# Side-chain choices in a minibinder for nucleoid-associated protein EDE15_0367

The target is nucleoid-associated protein EDE15_0367: MDFSDLGKMKEMMGQARQMQEQMERKLSETVVEASSGGGVVTVRMNGKKEVLRLKIEASAIGSAGSDLELLEDLITAAVNEAGRRADEAIKASVAGMMGGLGLPDLPGLR

The starting minibinder is: SPLAQWRRSMARGMREVIESLERKLRSAQRRGAPRAEVERLKSDTKEAKAMFKEFLVNSKVMVARYDGRIERADARMRAAGRDPDAAANN

The predicted pose of the binder on its target:
């Protein structure tokens, strides 16, 4: 069955819009986790880099005030690492989409 | 990158459709085809070109955003020597 040339163009445009929607969906649905201090601070983050959970073990809180700066450093480290993992997870998701299902049929291939 | 390759492949396919429309329009004009046919081909070509411009703009932004995030992440890991990969140690 032949599509009209404009029909083929509309189909390709639809596939391109679907790809863009899949990318946006991956940002929302991808979740990563990172820890610092041997697990004292744990951060969960999505592909949009929104922090979904920050968990601090109670053992970290019982220290004197000088430990507050250490805790702040551990939180910073965990958040930054979660951000890197989010980017790596999105990179992997894009590679999977390209390898499996992301390309349209080319016009004229029958 | 895989997204850049995808964008190039899509753009090539869309250009081929536009070129086909342009050939059909030139052929209809040479034959003296009915006005309705010529006007349809002109309209289709204009619409296809508008879609192609939209695709180029939107896909360029998408590719730049994702490739930029990955490049910054890779550069930061290299600069840190991968020592701060604390989550992998849990």
């Amino acid at each position: 069955m032949d599509f009209s040339d404009l029909g083929k163009m509309k189909e390709m445009m639809g596939q391109a819009r679907q790809m863009q929607e899949q990318m946006e969906r991956k940002l929302s649905e991808t979740v990563v986790e990172a820890s610092s201090g041997g697990g004292v601070v744990t951060v969960r983050m999505n592909g949009k880099k929104e922090v979904l959970r920050l968990k601090i073990e109670a053992s970290a809180i019982g220290s004197a005030g000088s430990d507050l700066e250490l805790l702040e450093d551990l939180i910073t480290a965990a958040v930054n690492e979660a951000g890197r993992r989010a980017d790596e997870a999105i990179k992997a998701s894009v590679a999977g989409m390209m390898g499996g299902l992301g390309l349209p049929d080319l016009p004229g291939l029958r | 990158s895989p997204l850049a390759q995808w964008r190039r492949s899509m753009a090539r396919g869309m250009r081929e459709v536009i070129e086909s429309l342009e050939r059909k329009l030139r052929s209809a004009q040479r034959r003296g085809a009915p006005r309705a046919e010529v006007e349809r081909l002109k309209s289709d070509t204009k619409e296809a070109k508008a879609m192609f411009k939209e695709f180029l703009v939107n896909s360029k932004v998408m590719v730049a955003r994702y490739d930029g995030r990955i490049e910054r992440a890779d550069a930061r890991m290299r600069a840190a020597g991968r020592d701060p990969d604390a989550a992998a140690n849990n």

Every structure and effect described here is a computational prediction, and no binding has been measured.

## 1. Met10Val

What happens when Met10Val shortens a side chain in the binder's first helix?

The mutant ranks about the same as the starting design, which remains the running best. Methionine lies against target Met12 and Ala16, whereas valine only grazes target Leu106. Those methionine contacts appear to be dispensable.

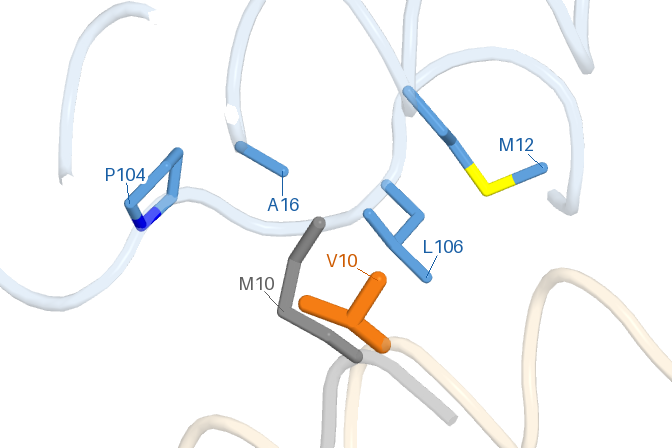
Met10Val is shown with the old side chain in gray, the new one in orange, and target Met12, Ala16, Pro104 and Leu106 in blue. In every panel, a dashed line is a polar contact in that particular model; a bond that most other predictions lack is treated as absent in the text.

## 2. Arg69Thr

Does Arg69Thr, in the binder's second helix, change the ranking?

The predicted effect is neutral, and the substitution is dropped. Arginine forms a salt bridge with target Asp87 and a hydrogen bond to the backbone of target Gly47, but sits near the like charge of target Lys49. Threonine rests against target Asp87 and Ile90 in a shifted pose. Relief from repulsion may offset the lost polar bonds.

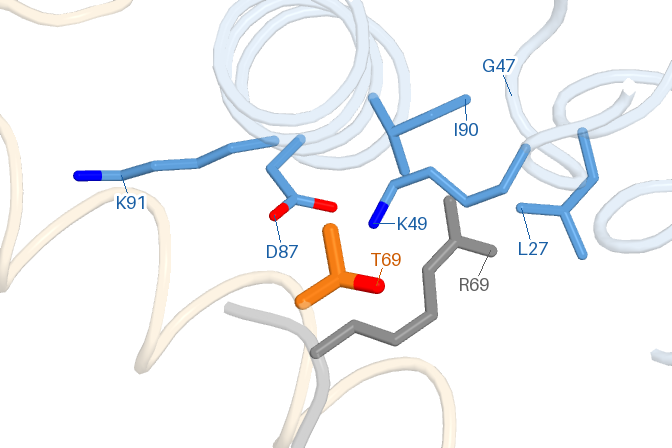
Arg69Thr appears among target Gly47, Lys49, Asp87 and Ile90.

## 3. Leu21Met and Phe55Tyr

How does the binder fare with Leu21Met in its first helix and Phe55Tyr in its second?

It ranks level with the starting design, so neither is kept. Met21 retains leucine's contact with target Asp5 and also reaches target Leu6. Tyr55 meets target Met13 and Ala16 just as phenylalanine does, so both substitutions largely preserve the local packing.

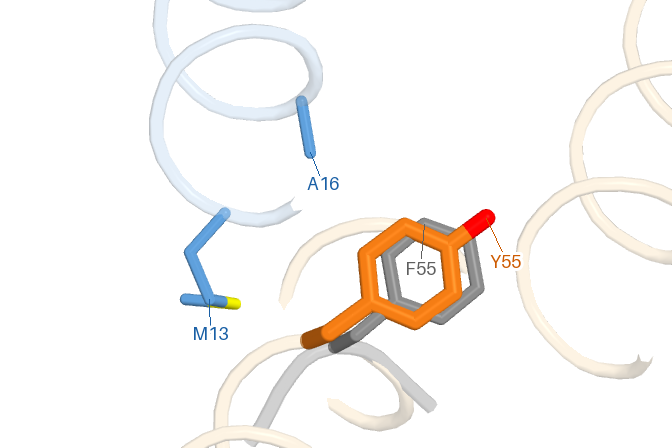
Phe55Tyr is drawn beside target Met13 and Ala16.

## 4. Tyr66Ile

What follows when Tyr66Ile removes an aromatic ring from the binder's second helix?

This mutant ranks better and becomes the running best. Tyrosine touches target Met23 and Leu27 and hydrogen-bonds to the Met23 backbone. Isoleucine gives up that bond and sits against target Leu27 and Val94. A compact, branched hydrocarbon probably suits this nonpolar patch better than a large ring with a polar tip.

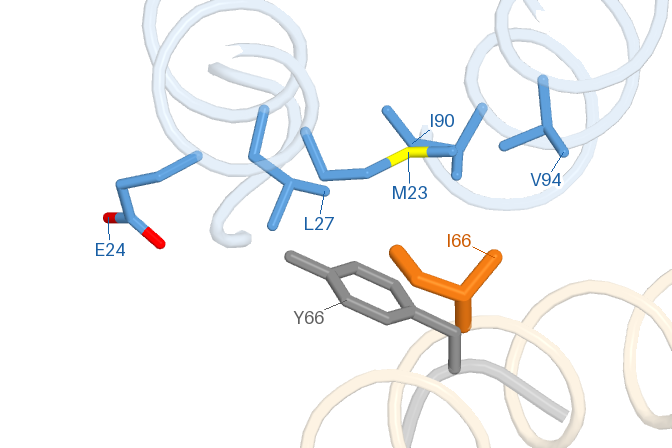
Tyr66Ile is seen with target Met23, Leu27, Ile90 and Val94.

## 5. Ala88Arg and Asn89Arg

Do Ala88Arg and Asn89Arg, which add positive charge to the binder's tail, make a difference?

No real change is predicted, and both are set aside. Neither loop position holds a steady contact with the target before or after substitution, so the new charges have no lasting partner there.

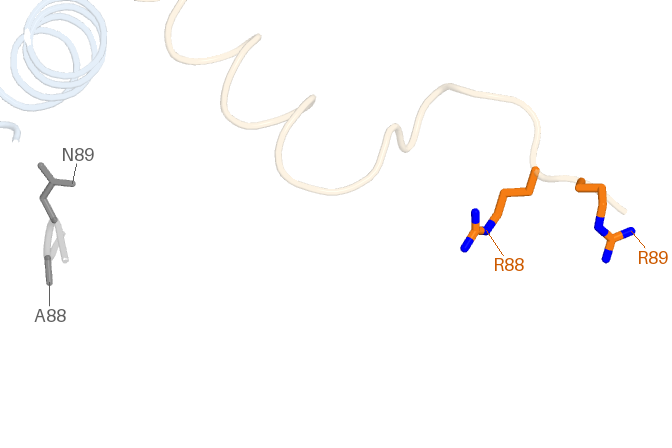
Ala88Arg and Asn89Arg are shown with the old binder laid onto the new pose and no target residue near enough to draw.

## 6. Ala48Trp and Asp74Tyr

What is the effect of placing aromatic rings in the binder's second helix with Ala48Trp and Asp74Tyr?

The pair is expected to hurt and is not carried forward. Ala48 touches target Met9, while tryptophan spreads across target Leu6, Met9 and Lys10. Alongside it, binder Glu47 loses its contact with Leu6 and its salt bridge to Lys10, and binder Met51 loses Met9.

Tyr74 replaces aspartate's salt bridge to target Lys91 with a hydrogen bond and packing. Crowding at position 48, the lost charge pair at 74, or both could explain the result.

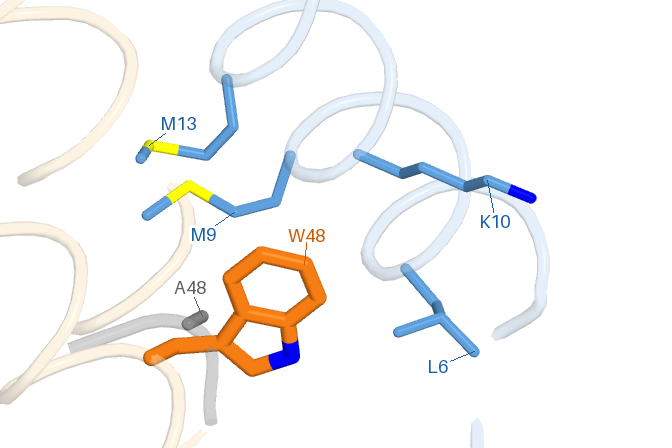
Ala48Trp is pictured with target Leu6, Met9, Lys10 and Met13.

## 7. Met10Lys and Arg69Trp

Where does a binder carrying Met10Lys and Arg69Trp rank?

It ranks alongside the running best, which stays in place. Lys10 trades methionine's contact with target Met12 for a hydrogen bond to target Gln15. Trp69 gives up arginine's bonds to target Gly47 and Asp87 and leans on target Lys48, Lys49 and Ile90. These exchanges may each matter little, or they may cancel.

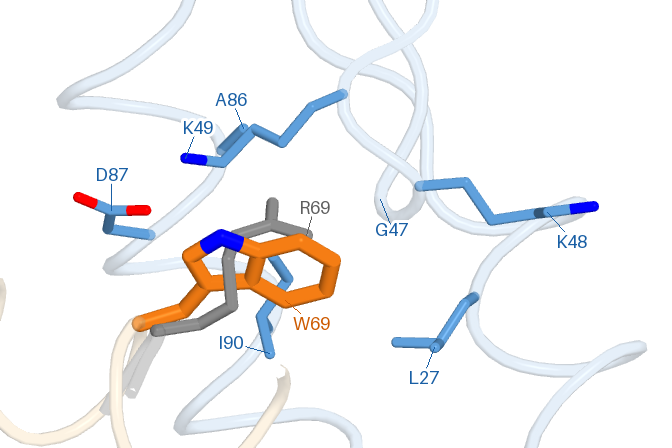
Arg69Trp is displayed near target Lys48, Lys49, Asp87 and Ile90.

## 8. Phe55Tyr

What does the binder substitution Phe55Tyr do on its own?

The ranking hardly moves, and phenylalanine stays. Either ring lies against target Met13 and Ala16. As in mutant 3, the added hydroxyl finds no hydrogen-bond partner on the target, which may be why it adds nothing.

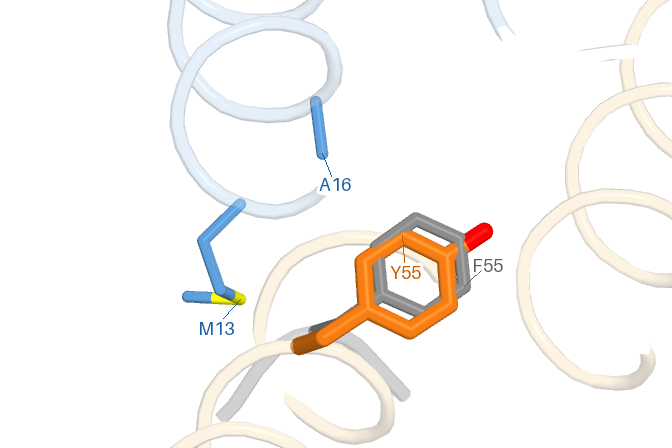
Target Met13 and Ala16 accompany Phe55Tyr in this view.

## 9. Asn89Tyr

Does it matter if Asn89Tyr puts a ring near the end of the binder?

Neither gain nor loss is predicted, so the running best is unchanged. Like asparagine, and like the arginine tried earlier, tyrosine makes no lasting contact with the target from this loop position.

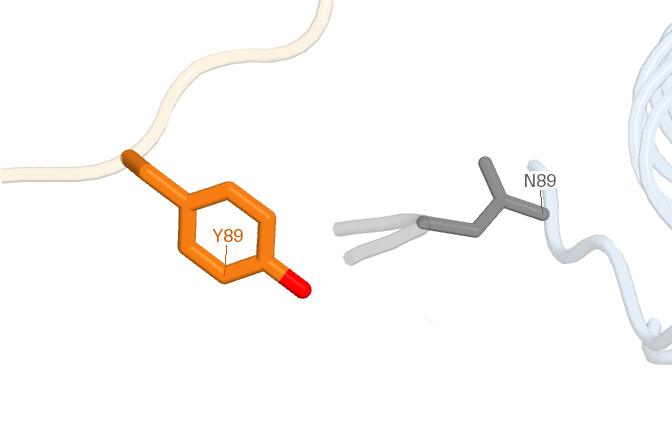
Asn89Tyr is shown with the old binder overlaid on the new pose and no target residue within drawing range.

## 10. Met77Glu

How does the design respond to Met77Glu, late in the binder's second helix?

Its rank is essentially unchanged, and methionine is retained. Met77 only brushes target Glu88, whereas glutamate forms a salt bridge with target Lys91. That lysine already pairs with binder Asp74, so another acid may do little more than repay the cost of shedding water.

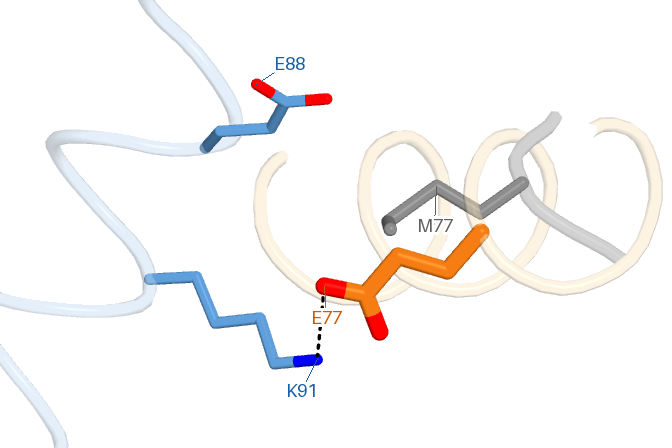
Met77Glu is drawn with target Glu88 and Lys91.

## 11. Ile18Trp and Ala48Ser

What comes of combining Ile18Trp in the binder's first helix with Ala48Ser in its second?

The predicted effect is positive, and both substitutions join Ile66 in the running best. Trp18, like isoleucine, only skims target Met9, and Ser48 rests against Met9 as alanine does. Farther away, binder Arg69 and Ile70 pick up target Ile90, while some other contacts lapse. The local contacts do not explain the gain, and neither substitution can be credited alone.

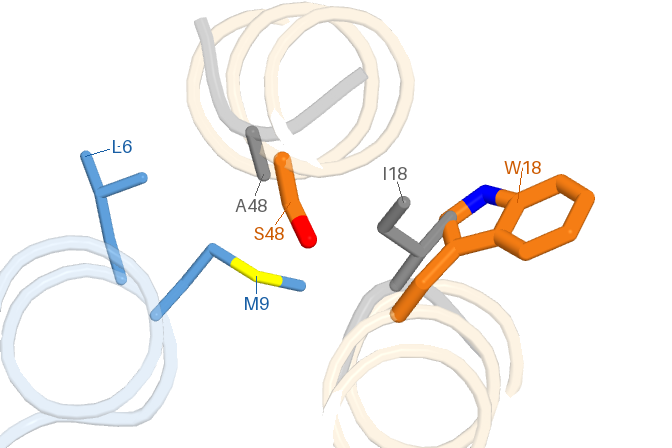
Ile18Trp and Ala48Ser appear beside target Leu6 and Met9.

## 12. Asp44Trp and Met51Asp

How do Asp44Trp and Met51Asp, both in the binder's second helix, affect the design?

The predicted loss is large, and both are discarded. Asp44 touches target Leu6, while Trp44 meets target Phe3, Gly7 and Lys10 in a different pose. Met51 nestles against target Met9, Lys10 and Met13, but aspartate makes only glancing contact with target Lys10, Met13 and Gly14. A short, charged side chain is plausibly a poor match for those methionines, although the bulky tryptophan may share responsibility.

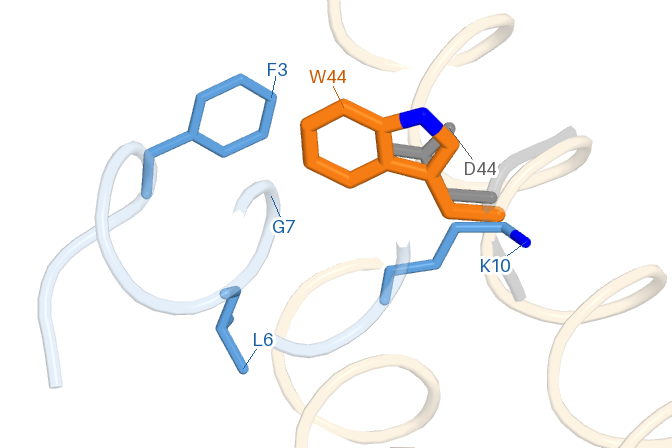
Asp44Trp is shown with target Phe3, Leu6, Gly7 and Lys10, the old binder laid onto the new pose.

## 13. Arg69Ala

What if Arg69Ala trims this binder side chain to a methyl group?

The mutant ranks about equal to the running best and is not adopted. Alanine touches target Asp87 and Ile90, losing the Asp87 salt bridge and the hydrogen bond to target Gly47 but escaping the like charge of target Lys49. As with threonine, the arginine's attractions and repulsion seem roughly to balance.

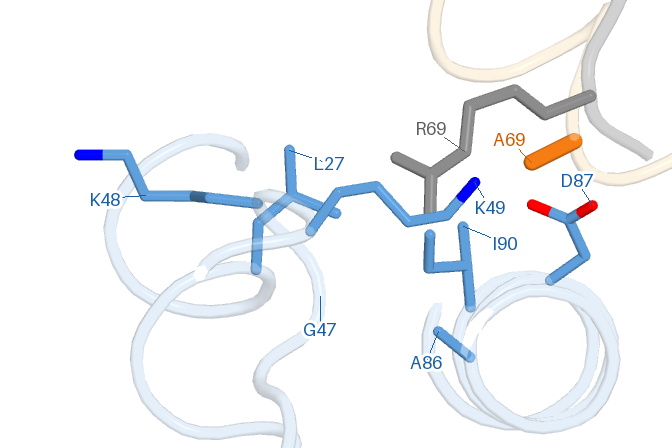
Arg69Ala is pictured among target Gly47, Lys49, Asp87 and Ile90.

## 14. Arg69Ile and Arg76Asn

What results when Arg69Ile and Arg76Asn remove positive charge from the binder's second helix?

The mutant ranks higher and takes over as the running best. Ile69 lies against target Asp87 and Ile90, with no charge beside target Lys49. Asn76 keeps arginine's contact with target Arg84, and both positions lose their salt bridges to Asp87. Nearby, binder Met62, Arg65 and Ile66 gain contacts with target Met19, Leu27 and Val94, respectively.

Removing Arg69 is probably not enough, since threonine and alanine there are neutral. Isoleucine's nonpolar fit, the removal of a positive charge beside Arg84, or both may be responsible.

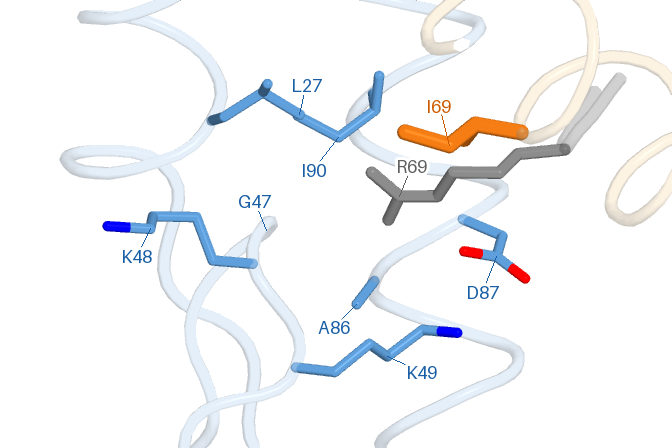
Arg69Ile is seen with target Leu27, Lys49, Asp87 and Ile90.

## 15. Ile70Leu

Is the binder sensitive to the change in branching made by Ile70Leu?

The predicted effect is negligible, and isoleucine stays. Ile70 contacts target Lys91 and Val94, while leucine keeps only Lys91. Binder Ile66 also covers Val94, which may make that loss easy to absorb.

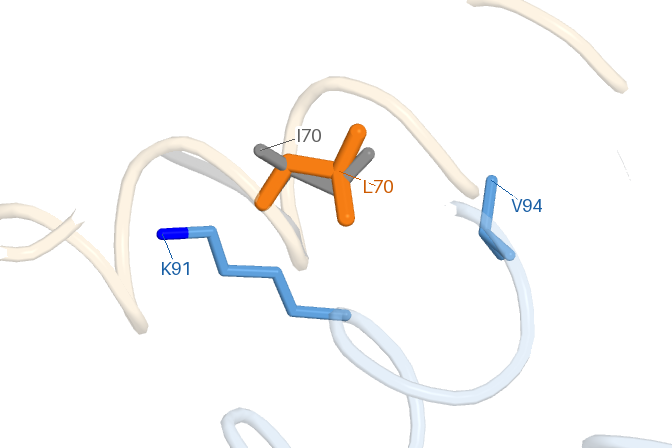
Ile70Leu is displayed next to target Lys91 and Val94.

## 16. Val17Ile

What does the extra carbon of Val17Ile do in the binder's first helix?

It leaves the rank much as it is, so valine remains. Both side chains touch target Asp5, Lys8 and Met9. The site seems to have room for the larger residue without offering it a new partner.

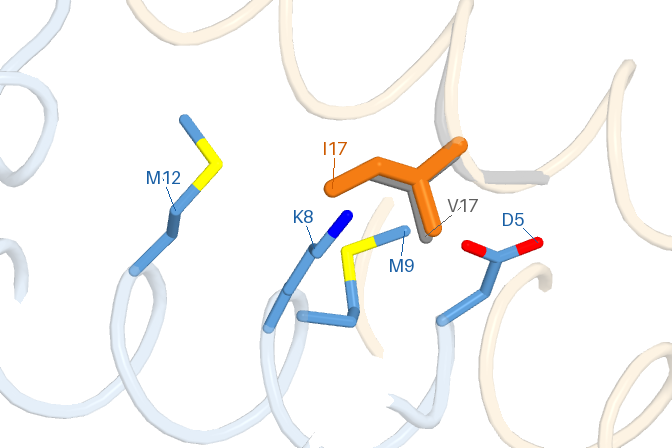
Val17Ile is drawn among target Asp5, Lys8, Met9 and Met12.

## 17. Arg65Asn and Arg72Lys

How does a binder with Arg65Asn and Arg72Lys compare with the running best?

The two rank about the same, and neither substitution is kept. Arg65 forms a salt bridge with target Glu24 and lies along target Leu27, whereas asparagine scarcely reaches Leu27. Lys72 loses arginine's salt bridge to target Asp87 and remains near the like charge of target Lys49. Neither bridge appears essential.

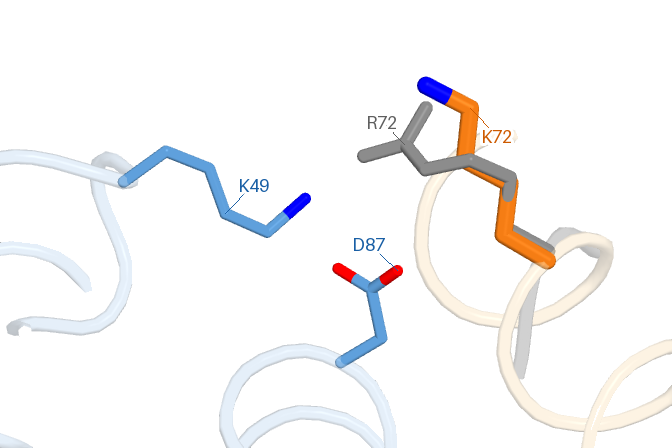
Arg72Lys appears with target Lys49 and Asp87.

## 18. Glu16Pro and Met51Trp

What is predicted for Glu16Pro in the binder's first helix together with Met51Trp in its second?

The mutant ranks lower, so the running best stands. Position 16 has no steady target contact with either residue, but proline lacks a backbone amide hydrogen and may disturb the helix. Trp51 keeps methionine's contacts with target Met9, Lys10 and Met13 and adds target Leu6, while binder Glu47 loses both Leu6 and its salt bridge to Lys10. This echoes mutant 6 and suggests crowding, though the proline's share cannot be separated.

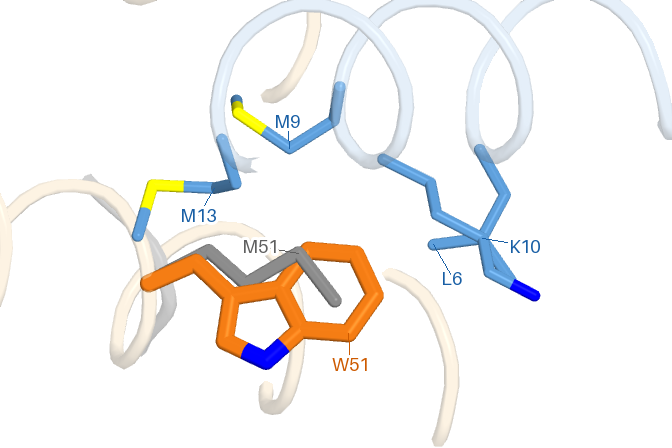
Met51Trp is shown beside target Leu6, Met9, Lys10 and Met13.

## The overall best and what this target favors

Mutant 14 is the overall best and ranks far better than the starting design. It carries Ile18Trp, Ala48Ser, Tyr66Ile, Arg69Ile and Arg76Asn.

Its sequence is: SPLAQWRRSMARGMREVWESLERKLRSAQRRGAPRAEVERLKSDTKESKAMFKEFLVNSKVMVARIDGIIERADANMRAAGRDPDAAANN

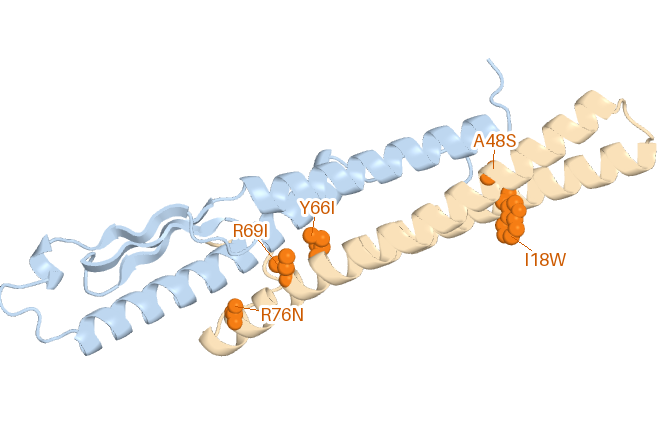
The whole final complex shows the target in pale blue, the binder in pale orange, and side chains that differ from the start as orange spheres.

The predictions favor a nonpolar binder face along the target's methionine-rich helix. Binder Leu3, Trp6, Met14, Val17, Met51, Phe55 and Met62 together cover target Met9, Met12, Met13, Ala16, Met19 and Met23. Branched aliphatic side chains at binder positions 66, 69 and 70 extend this face to target Leu27, Ile90 and Val94. Only Ile66 shows a predicted benefit in isolation; Ile69 is favored together with Asn76, and Ser48 together with Trp18.

Around this face, binder Lys24, Glu47, Glu54 and Asp74 pair with target Asp5, Lys10, Arg17 and Lys91, respectively. Salt bridges from binder positions 65, 69, 72 and 77 seem optional, and the substitutions at 88 and 89 bring no predicted gain.

The cautions all come from paired substitutions and are therefore tentative. The predictions favor keeping binder position 48 small, 51 a flexible nonpolar residue, and 44 and 74 aspartates. They argue against a charge at 51, a proline within the first helix, and bulky rings that may pull binder Glu47 away from target Leu6 and Lys10.